# Designing an antibody Fv against a DUF6194 family protein

The target is a DUF6194 family protein from Actinomycetes.

Target sequence: MTIVTKNYPGDESSRLERPDMFRVNIPAGKEAFIGWTGHAPGGPAGEDDPSVTDAVIAHPVYGSVGWLAVVNPGKRTGEATRELLRTACQRARARHERRHGA

Starting Fv, numbered sequentially along each chain: VH: QVQLLESGGKLVKPGGSLRLSCAASGFTFIDSRMIWIRQAPGKGLEWISYIINVTSPAIYADSLMGRFTISRDNAKNSLYLQMNSLRTEDTAVYYCARSNGKYDGSSPSRFGIEHWGQGTLVTVSS VL: DIVMTQSPLSLPVTPGEPASISCRSSQSLLRSSKKSRLEWYLQKPGQSPQLLIYLGSTRASGVPDRFSGSGSGTDFTLKISRVEAEDAGVYYCMQSVFNYYTFGGGTKVEIK

Modelled complex:
Amino acid sequence: MTIVTKNYPGDESSRLERPDMFRVNIPAGKEAFIGWTGHAPGGPAGEDDPSVTDAVIAHPVYGSVGWLAVVNPGKRTGEATRELLRTACQRARARHERRHGA
Amino acid sequence: QVQLLESGGKLVKPGGSLRLSCAASGFTFIDSRMIWIRQAPGKGLEWISYIINVTSPAIYADSLMGRFTISRDNAKNSLYLQMNSLRTEDTAVYYCARSNGKYDGSSPSRFGIEHWGQGTLVTVSS
Amino acid sequence: DIVMTQSPLSLPVTPGEPASISCRSSQSLLRSSKKSRLEWYLQKPGQSPQLLIYLGSTRASGVPDRFSGSGSGTDFTLKISRVEAEDAGVYYCMQSVFNYYTFGGGTKVEIK
Repeated sequence: MTIVTKNYPGDESSRLERPDMFRVNIPAGKEAFIGWTGHAPGGPAGEDDPSVTDAVIAHPVYGSVGWLAVVNPGKRTGEATRELLRTACQRARARHERRHGA
Repeated sequence: QVQLLESGGKLVKPGGSLRLSCAASGFTFIDSRMIWIRQAPGKGLEWISYIINVTSPAIYADSLMGRFTISRDNAKNSLYLQMNSLRTEDTAVYYCARSNGKYDGSSPSRFGIEHWGQGTLVTVSS
Repeated sequence: DIVMTQSPLSLPVTPGEPASISCRSSQSLLRSSKKSRLEWYLQKPGQSPQLLIYLGSTRASGVPDRFSGSGSGTDFTLKISRVEAEDAGVYYCMQSVFNYYTFGGGTKVEIK
């Protein structure tokens, strides 16, 4: 997972140049991605405006590989964002254990 | 053959609490987005909350945050709404509803509330 | 939050004639797929709501083709080409943008 506070080349559609903007990027896994977006990773182009705040959306660049994004989580998505991050951490820990425990 | 059967609606006093239940059948419950919507007598529809599968948390209408909690029990195919600190303006018919959450390879599949229960009446009055 | 405004509030219609209901959103509902996140529901007297249209113009399964949705962005219309008695009820538009839902205030269609 990552938190970004500015636009990058090829990743500018969230419009992070606006004052006090940041985006939380979440490797959510396929099930959570489908649950929030209604489509599989690598499917149709994103349905949401990537610059919208306080909304769980497909990552504008890495949605193709199952990442979600939230620009400025607020009252509506704060808890959802924390849970998505906790689940992403659990998935990463489980992957690490399979590689080193097998 | 989809069925959504709400229960638990009754008369309660202001400040009280009440838990609504929704028994679901005829579809794959874990694949569905489950939703609560209410309608005050003589008024329009108001969305309350939805919950997607067990790996993702719920979303609530701003006006209801902190008082209502949605939850689901996938082993029992059941949806719940815990309502606390009830007010007279919470008097309404409460609908359990469902959107298909499974992607089937077509255009986005999560844009319709396809099935609605019959509703259960909650009355908040002295 | 997005505000959904419907008009008219009440619409008396003679059977066999067309009907048209307007819905306007305070923000664009358009997506990159060129489809708007706008749905239409009918609540017949004494019944639960039922889905008629989603994605602005796609009819739900089992919905007669006399119902059609049109519009894009902020302005949407539901048309009934020839109203039948069973079409009486309250019609609601709804937006499903940004992980929350907002219903319009409703339009009551009455058969004269």

All structures and binding effects here are computed estimates that await experimental confirmation.

## CDR-H2 and the light-chain loops

Variant 1. Heavy Pro57 rests on target Trp36, Ala80 and Glu83, while light Ser32 and Asn99 hydrogen-bond to the target backbone at Gly46 and Val56, respectively. What does heavy Pro57→Glu / light Ser32→Thr / light Asn99→Asp do?

Result: It is predicted to diminish binding greatly, so the starting Fv remains the working design, the basis for the next comparison. No reliable pose emerges. Adding negative charges against an acidic surface may be responsible.

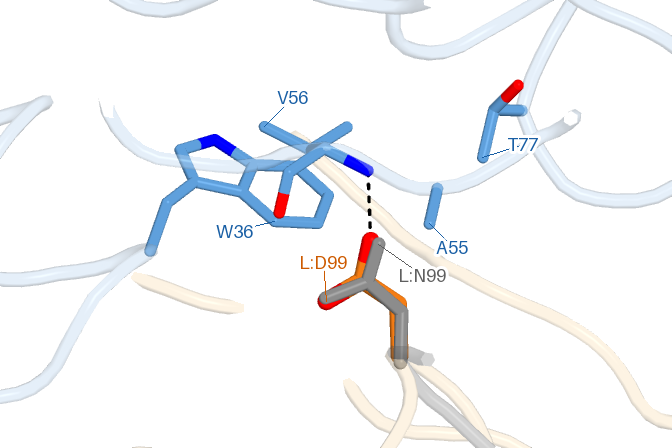
Light Asn99→Asp near target Trp36, Ala55 and Val56, with the old side chain gray, the new orange and the target blue. Throughout, dashed lines are the polar contacts of just the one model drawn; the text counts only contacts that most of the models share.

Variant 2. Heavy Ile59 contacts target Trp36 and Arg76, and light Ser32 bonds to target Gly46. How does heavy Ile59→Val / light Ser32→Gln fare?

Result: Predicted binding hardly changes, and neither edit is kept. Valine retains only Trp36, while glutamine meets target Gly46 and Glu47, with a backbone hydrogen bond to the latter. Loss and gain may cancel.

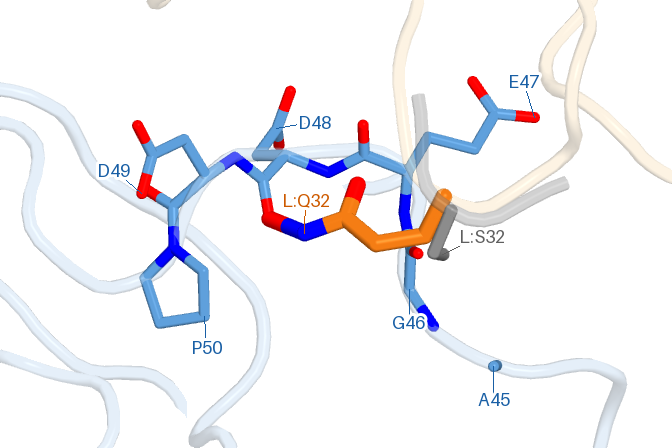
Light Ser32→Gln beside target Gly46, Glu47 and Asp48.

## The heavy-chain loops and the helix around target Gly35

Variant 3. Heavy Gly101 only grazes target Ile34. What follows from heavy Gly101→Ile?

Result: This edit is predicted to boost binding and enters the working design. Isoleucine lies against target Gly35, and heavy Phe111 gains target Thr37 and Gly38. The larger nonpolar side chain probably covers helix surface that Gly35 leaves exposed.

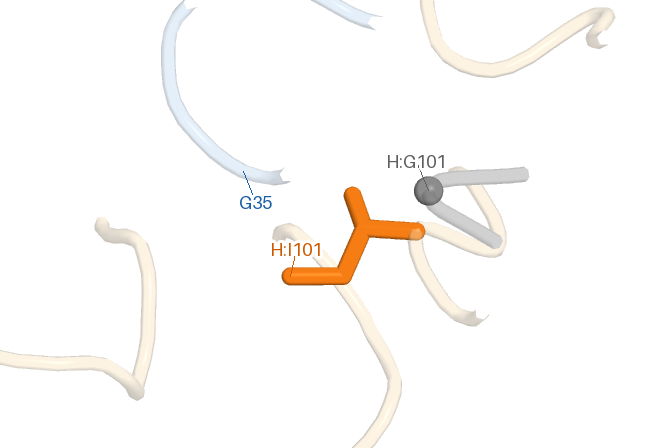
Heavy Gly101→Ile beside target Gly35.

Variant 4. Heavy Thr55 touches target Thr87, and heavy Pro57 touches target Ala80 and Glu83. What about heavy Thr55→Tyr / Pro57→Val?

Result: Binding is predicted to stay level, so the working design stands. Tyrosine reaches target Ala32, Thr87 and Arg91, and valine meets target Trp36, Ala80 and Leu84. A wider footprint apparently is not enough.

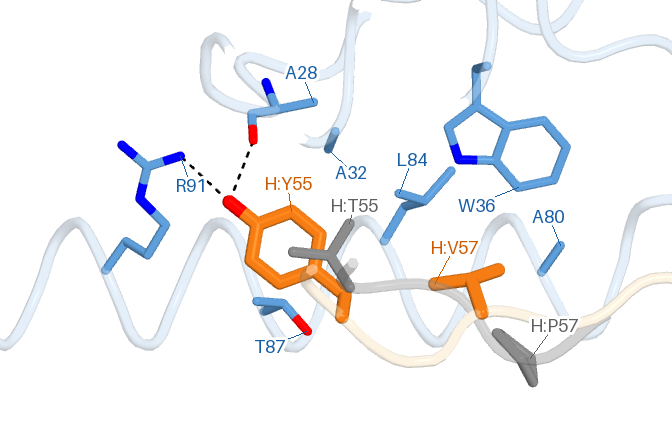
Heavy Thr55→Tyr / Pro57→Val among target Ala32, Trp36, Leu84 and Arg91.

Variant 5. Heavy Ile101 covers target Gly35, and heavy Phe111 covers target Thr37 and Gly38. How does heavy Ile101→Leu / Phe111→Trp compare?

Result: The pair is predicted to diminish binding and is dropped. Leucine keeps Gly35, but tryptophan finds no stable contact, perhaps because its larger ring fits poorly.

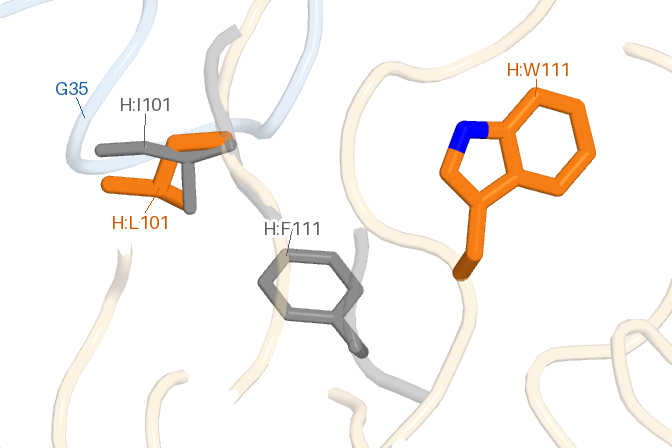
Heavy Ile101→Leu / Phe111→Trp near target Gly35, with the old binder overlaid on the new pose.

## CDR-L1, CDR-H3 and the target's acidic loop

Variant 6. Light Ser32 now sits against target Pro44 and Ala45. What does light Ser32→Asp do?

Result: Aspartate is predicted to diminish binding, so serine stays. The new residue only brushes target His39 and Glu47, and light Asn99 loses target Ala55. Repulsion from the acidic loop is a likely cause.

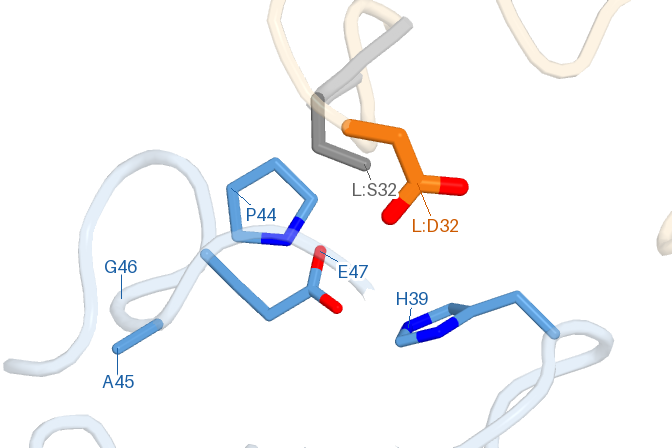
Light Ser32→Asp near target His39, Pro44, Ala45 and Glu47.

Variant 7. The ring of heavy Phe111 lies on target Thr37 and Gly38. What happens with heavy Phe111→Ala?

Result: Little change in binding is predicted, and phenylalanine is retained. Alanine makes no lasting contact, but heavy Ile101 and Pro108 gain target Ile34, and Pro108 also reaches target His39, which may compensate.

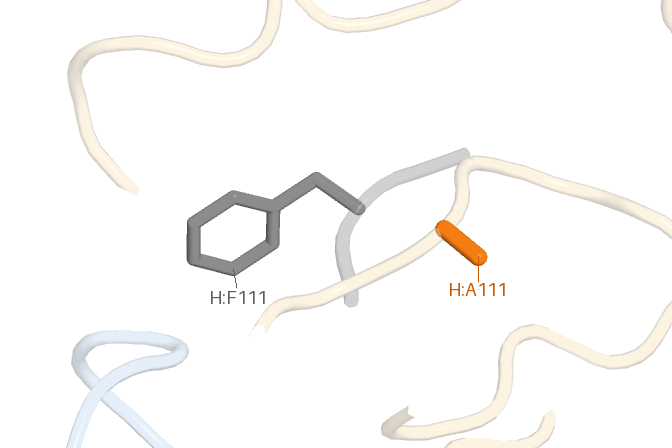
Heavy Phe111→Ala, with the old binder overlaid on the new pose and no target residue close enough to draw.

Variant 8. Light Arg31 forms a salt bridge with target Glu47, and light Ser32 touches target Pro44 and Ala45. How does light Arg31→Leu / Ser32→Ile fare?

Result: Together the edits are predicted to boost binding, and both are kept. Both residues press against Glu47, and isoleucine adds a backbone-to-backbone hydrogen bond with it. Close fit may be worth more here than a salt bridge.

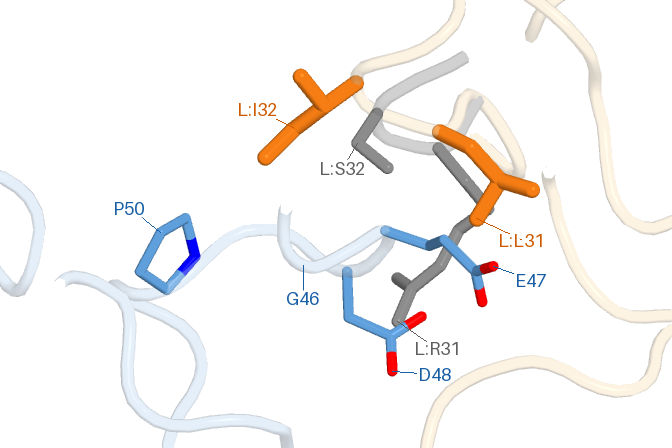
Light Arg31→Leu / Ser32→Ile near target Gly46, Glu47 and Asp48, with the old binder overlaid on the new pose.

Variant 9. Heavy Ser109 hydrogen-bonds to the backbone of target Thr37, heavy Arg110 has no stable contact, and light Ile32 engages target Glu47. What does heavy Ser109→Gly / heavy Arg110→Tyr / light Ile32→Ser do?

Result: The combination is predicted to boost binding and becomes the working design. Glycine bonds backbone to backbone with target Gly38, serine still bonds to Glu47, and tyrosine finds no steady partner. Glycine's flexibility may help, though no edit is tested alone.

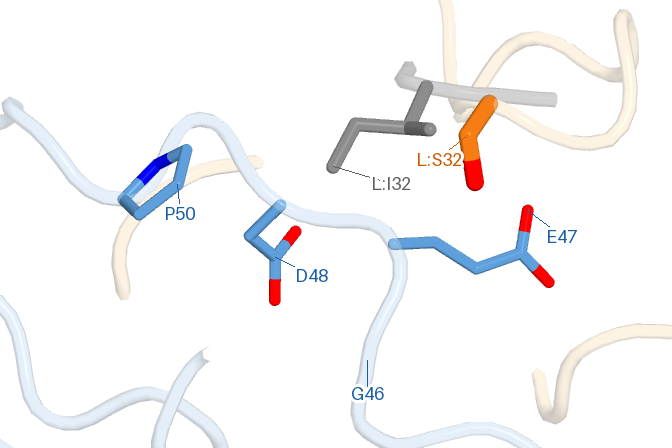
Light Ile32→Ser beside target Gly46, Glu47 and Asp48.

## CDR-H2 beside target Trp36

Variant 10. Heavy Val54 lacks a consistent contact, while heavy Pro57 touches target Trp36 and Ala80. What comes of heavy Val54→Thr / Pro57→Ala?

Result: This variant is predicted to boost binding, and both edits carry forward. Alanine touches Trp36, and threonine makes no steady contact. The contacts do not explain the gain.

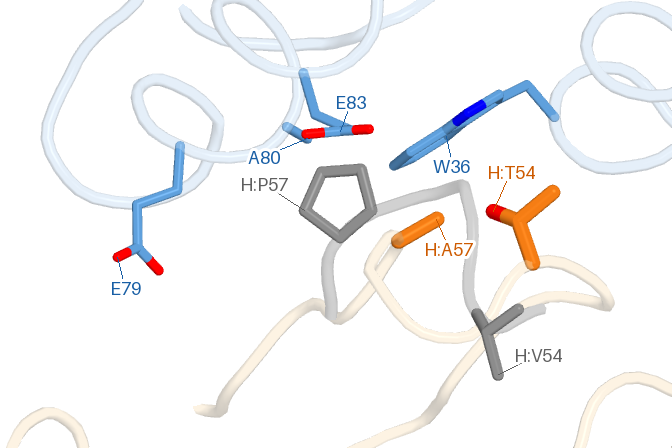
Heavy Val54→Thr / Pro57→Ala near target Trp36, Ala80 and Glu83.

## Both chains along target Glu31 to Val56

Variant 11. Heavy Ser107 has no regular partner, and light Ser33 hydrogen-bonds to target Glu47. How does heavy Ser107→Gly / light Ser33→Asn compare?

Result: The edits are predicted to boost binding and join the working design. Glycine skims target Gly38, and asparagine rests on target Gly46. Heavy Tyr103 moves from target His39 and Ala40 to contact Glu31 and Gly35, suggesting that CDR-H3 sits better on the helix.

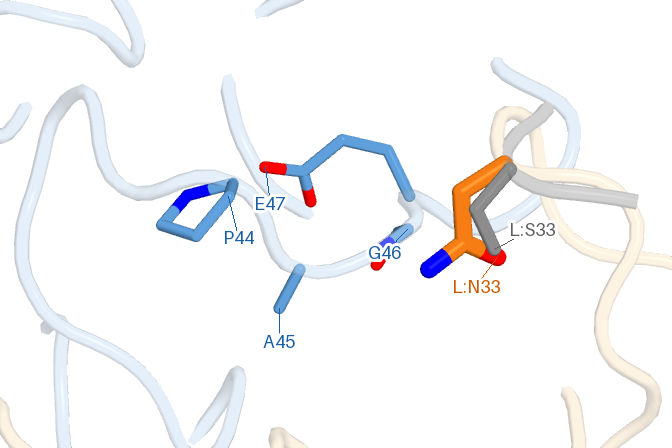
Light Ser33→Asn beside target Ala45, Gly46 and Glu47.

Variant 12. Heavy Gly105 grazes target Ile34 and Ala40, while light Leu31 spans target Gly46, Glu47 and Asp48. What does heavy Gly105→Ser / light Leu31→Arg do?

Result: It is predicted to diminish binding sharply and is discarded. Serine has no stable contact, arginine trades leucine's packing for a salt bridge with Asp48, and heavy Tyr103 slides toward target Gly38 and His39. Either the lost packing or the shifted loop could be responsible.

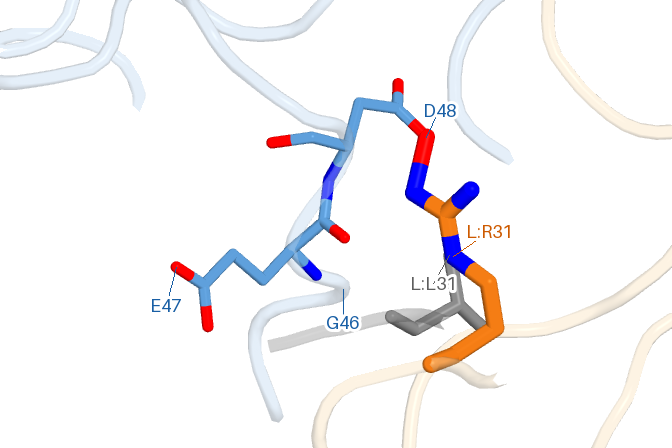
Light Leu31→Arg beside target Gly46, Glu47 and Asp48.

Variant 13. Heavy Phe111 covers target Trp36, Thr37 and Gly38, and light Asn33 touches target Gly46. What about heavy Phe111→Asn / light Asn33→Ser?

Result: These edits are predicted to diminish binding greatly, so neither is kept. Serine regains its bonds to target Glu47, but heavy Asn111 holds no contact and heavy Tyr103 loses target Glu31, Ile34 and Gly35. Poorer helix coverage is a plausible cause.

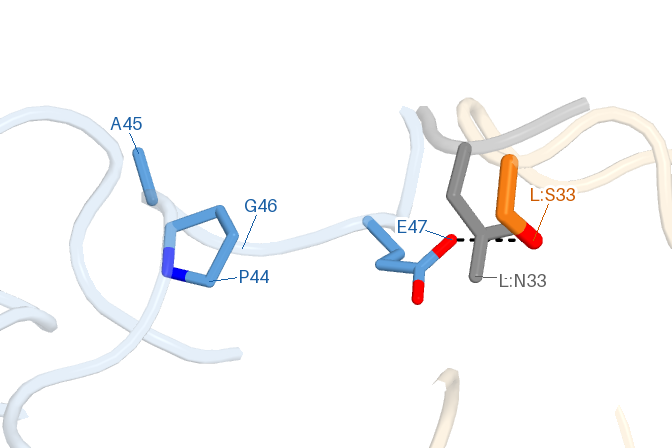
Light Asn33→Ser beside target Ala45, Gly46 and Glu47.

Variant 14. Heavy Ile59 contacts target Trp36 and Arg76, and heavy Tyr103 contacts target Glu31, Ile34 and Gly35. How does heavy Ile59→Asn / Tyr103→Phe fare?

Result: The pair is predicted to diminish binding, leaving the working design unchanged. Asparagine scarcely reaches Arg76, and phenylalanine keeps only Ile34. Reduced packing at either site may account for it.

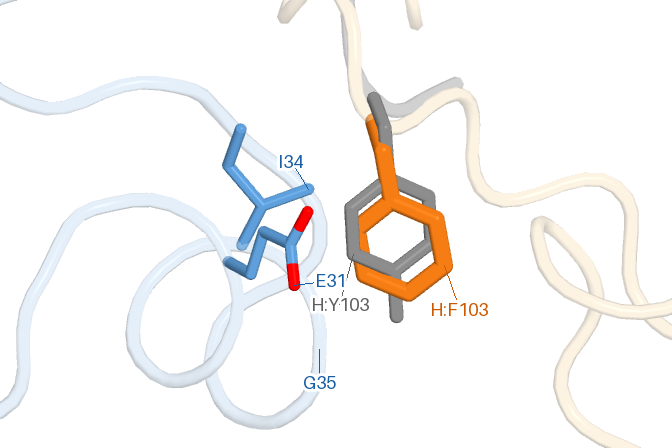
Heavy Tyr103→Phe beside target Glu31, Ile34 and Gly35.

Variant 15. Light Leu31 lies along target Gly46 to Asp48, while light Asn99 touches target Trp36, Ala55 and Val56, bonding to the Val56 backbone. What follows from light Leu31→Glu / Asn99→Arg?

Result: This combination is predicted to diminish binding severely and is set aside. The complex cannot be modelled with confidence. Glutamate probably repels the acidic loop, and arginine may be too long for asparagine's site.

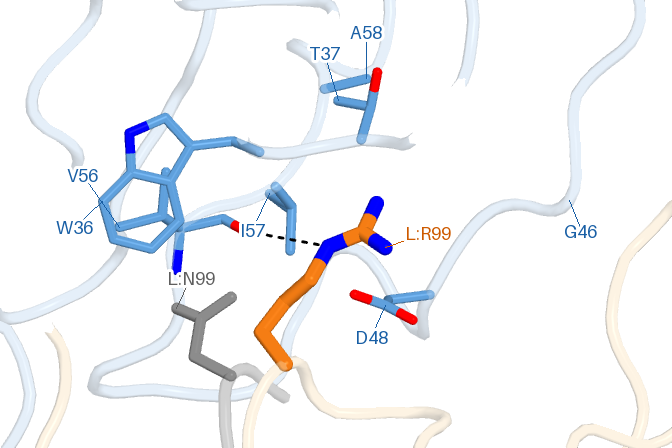
Light Asn99→Arg near target Trp36, Asp48 and Val56.

Variant 16. Heavy Tyr103 covers target Glu31, Ile34 and Gly35, and light Phe98 covers target Asp48, Asp49 and Val52. What does heavy Tyr103→Glu / light Phe98→His do?

Result: Predicted binding is about the same, and the working design stands. Glutamate merely brushes Ile34, but histidine keeps Val52 and hydrogen-bonds to Asp48, while heavy Gly105 gains a backbone bond to target Ala40. These bonds may offset the lost packing.

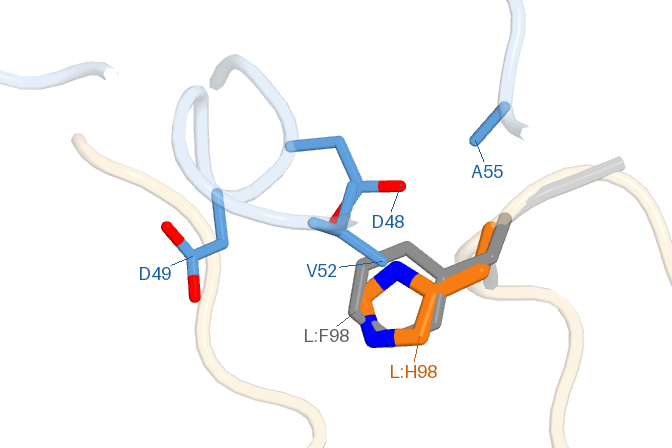
Light Phe98→His beside target Asp48, Asp49 and Val52.

Variant 17. Heavy Ile101 touches target Ile34 and Gly38, and heavy Phe111 touches target Trp36 to Gly38. How does heavy Ile101→Ala / Phe111→Leu compare?

Result: Binding is predicted to hold steady, and the edits are not adopted. Alanine keeps Gly38, while leucine only skims phenylalanine's partners. A new hydrogen bond from light Arg37 to the backbone of target Thr37 may compensate.

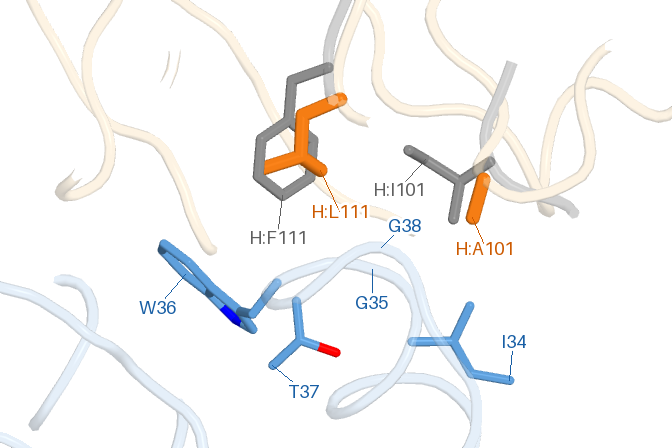
Heavy Ile101→Ala / Phe111→Leu along target Ile34 to Gly38.

## The whole interface

Variant 11 is the best design overall, and its accumulated edits are predicted to boost binding greatly over the start. It carries heavy Val54→Thr / Pro57→Ala / Gly101→Ile / Ser107→Gly / Ser109→Gly / Arg110→Tyr and light Arg31→Leu / Ser33→Asn.

Final sequence: VH: QVQLLESGGKLVKPGGSLRLSCAASGFTFIDSRMIWIRQAPGKGLEWISYIINTTSAAIYADSLMGRFTISRDNAKNSLYLQMNSLRTEDTAVYYCARSNIKYDGSGPGYFGIEHWGQGTLVTVSS VL: DIVMTQSPLSLPVTPGEPASISCRSSQSLLLSNKKSRLEWYLQKPGQSPQLLIYLGSTRASGVPDRFSGSGSGTDFTLKISRVEAEDAGVYYCMQSVFNYYTFGGGTKVEIK

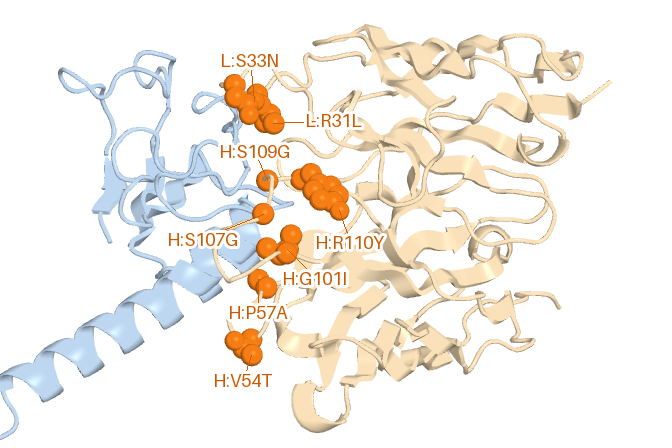
The final complex, with the target pale blue, the binder pale orange and side chains that differ from the start as orange spheres.

The predictions favor covering target Glu31 to Gly38 with nonpolar or aromatic side chains at heavy 52, 59, 101, 103 and 111, although the last three tolerate smaller residues when other contacts form. They also favor glycine at heavy 107 and 109 and alanine at heavy 57, each tested only alongside other edits.

At the target's acidic loop, they favor packing from light Leu31, Asn33 and Phe98, backbone hydrogen bonding from light Ser32, and a salt bridge from light Arg37. Light Asn99 supplies a neutral amide beside target Val56, while heavy Asp62 and light Asp1 pair with target Arg76.

The clearest thing to avoid is aspartate at light 32. Combined edits also argue against charges at light 31 and 99, glutamate at heavy 57, asparagine at heavy 59, and tryptophan or asparagine at heavy 111.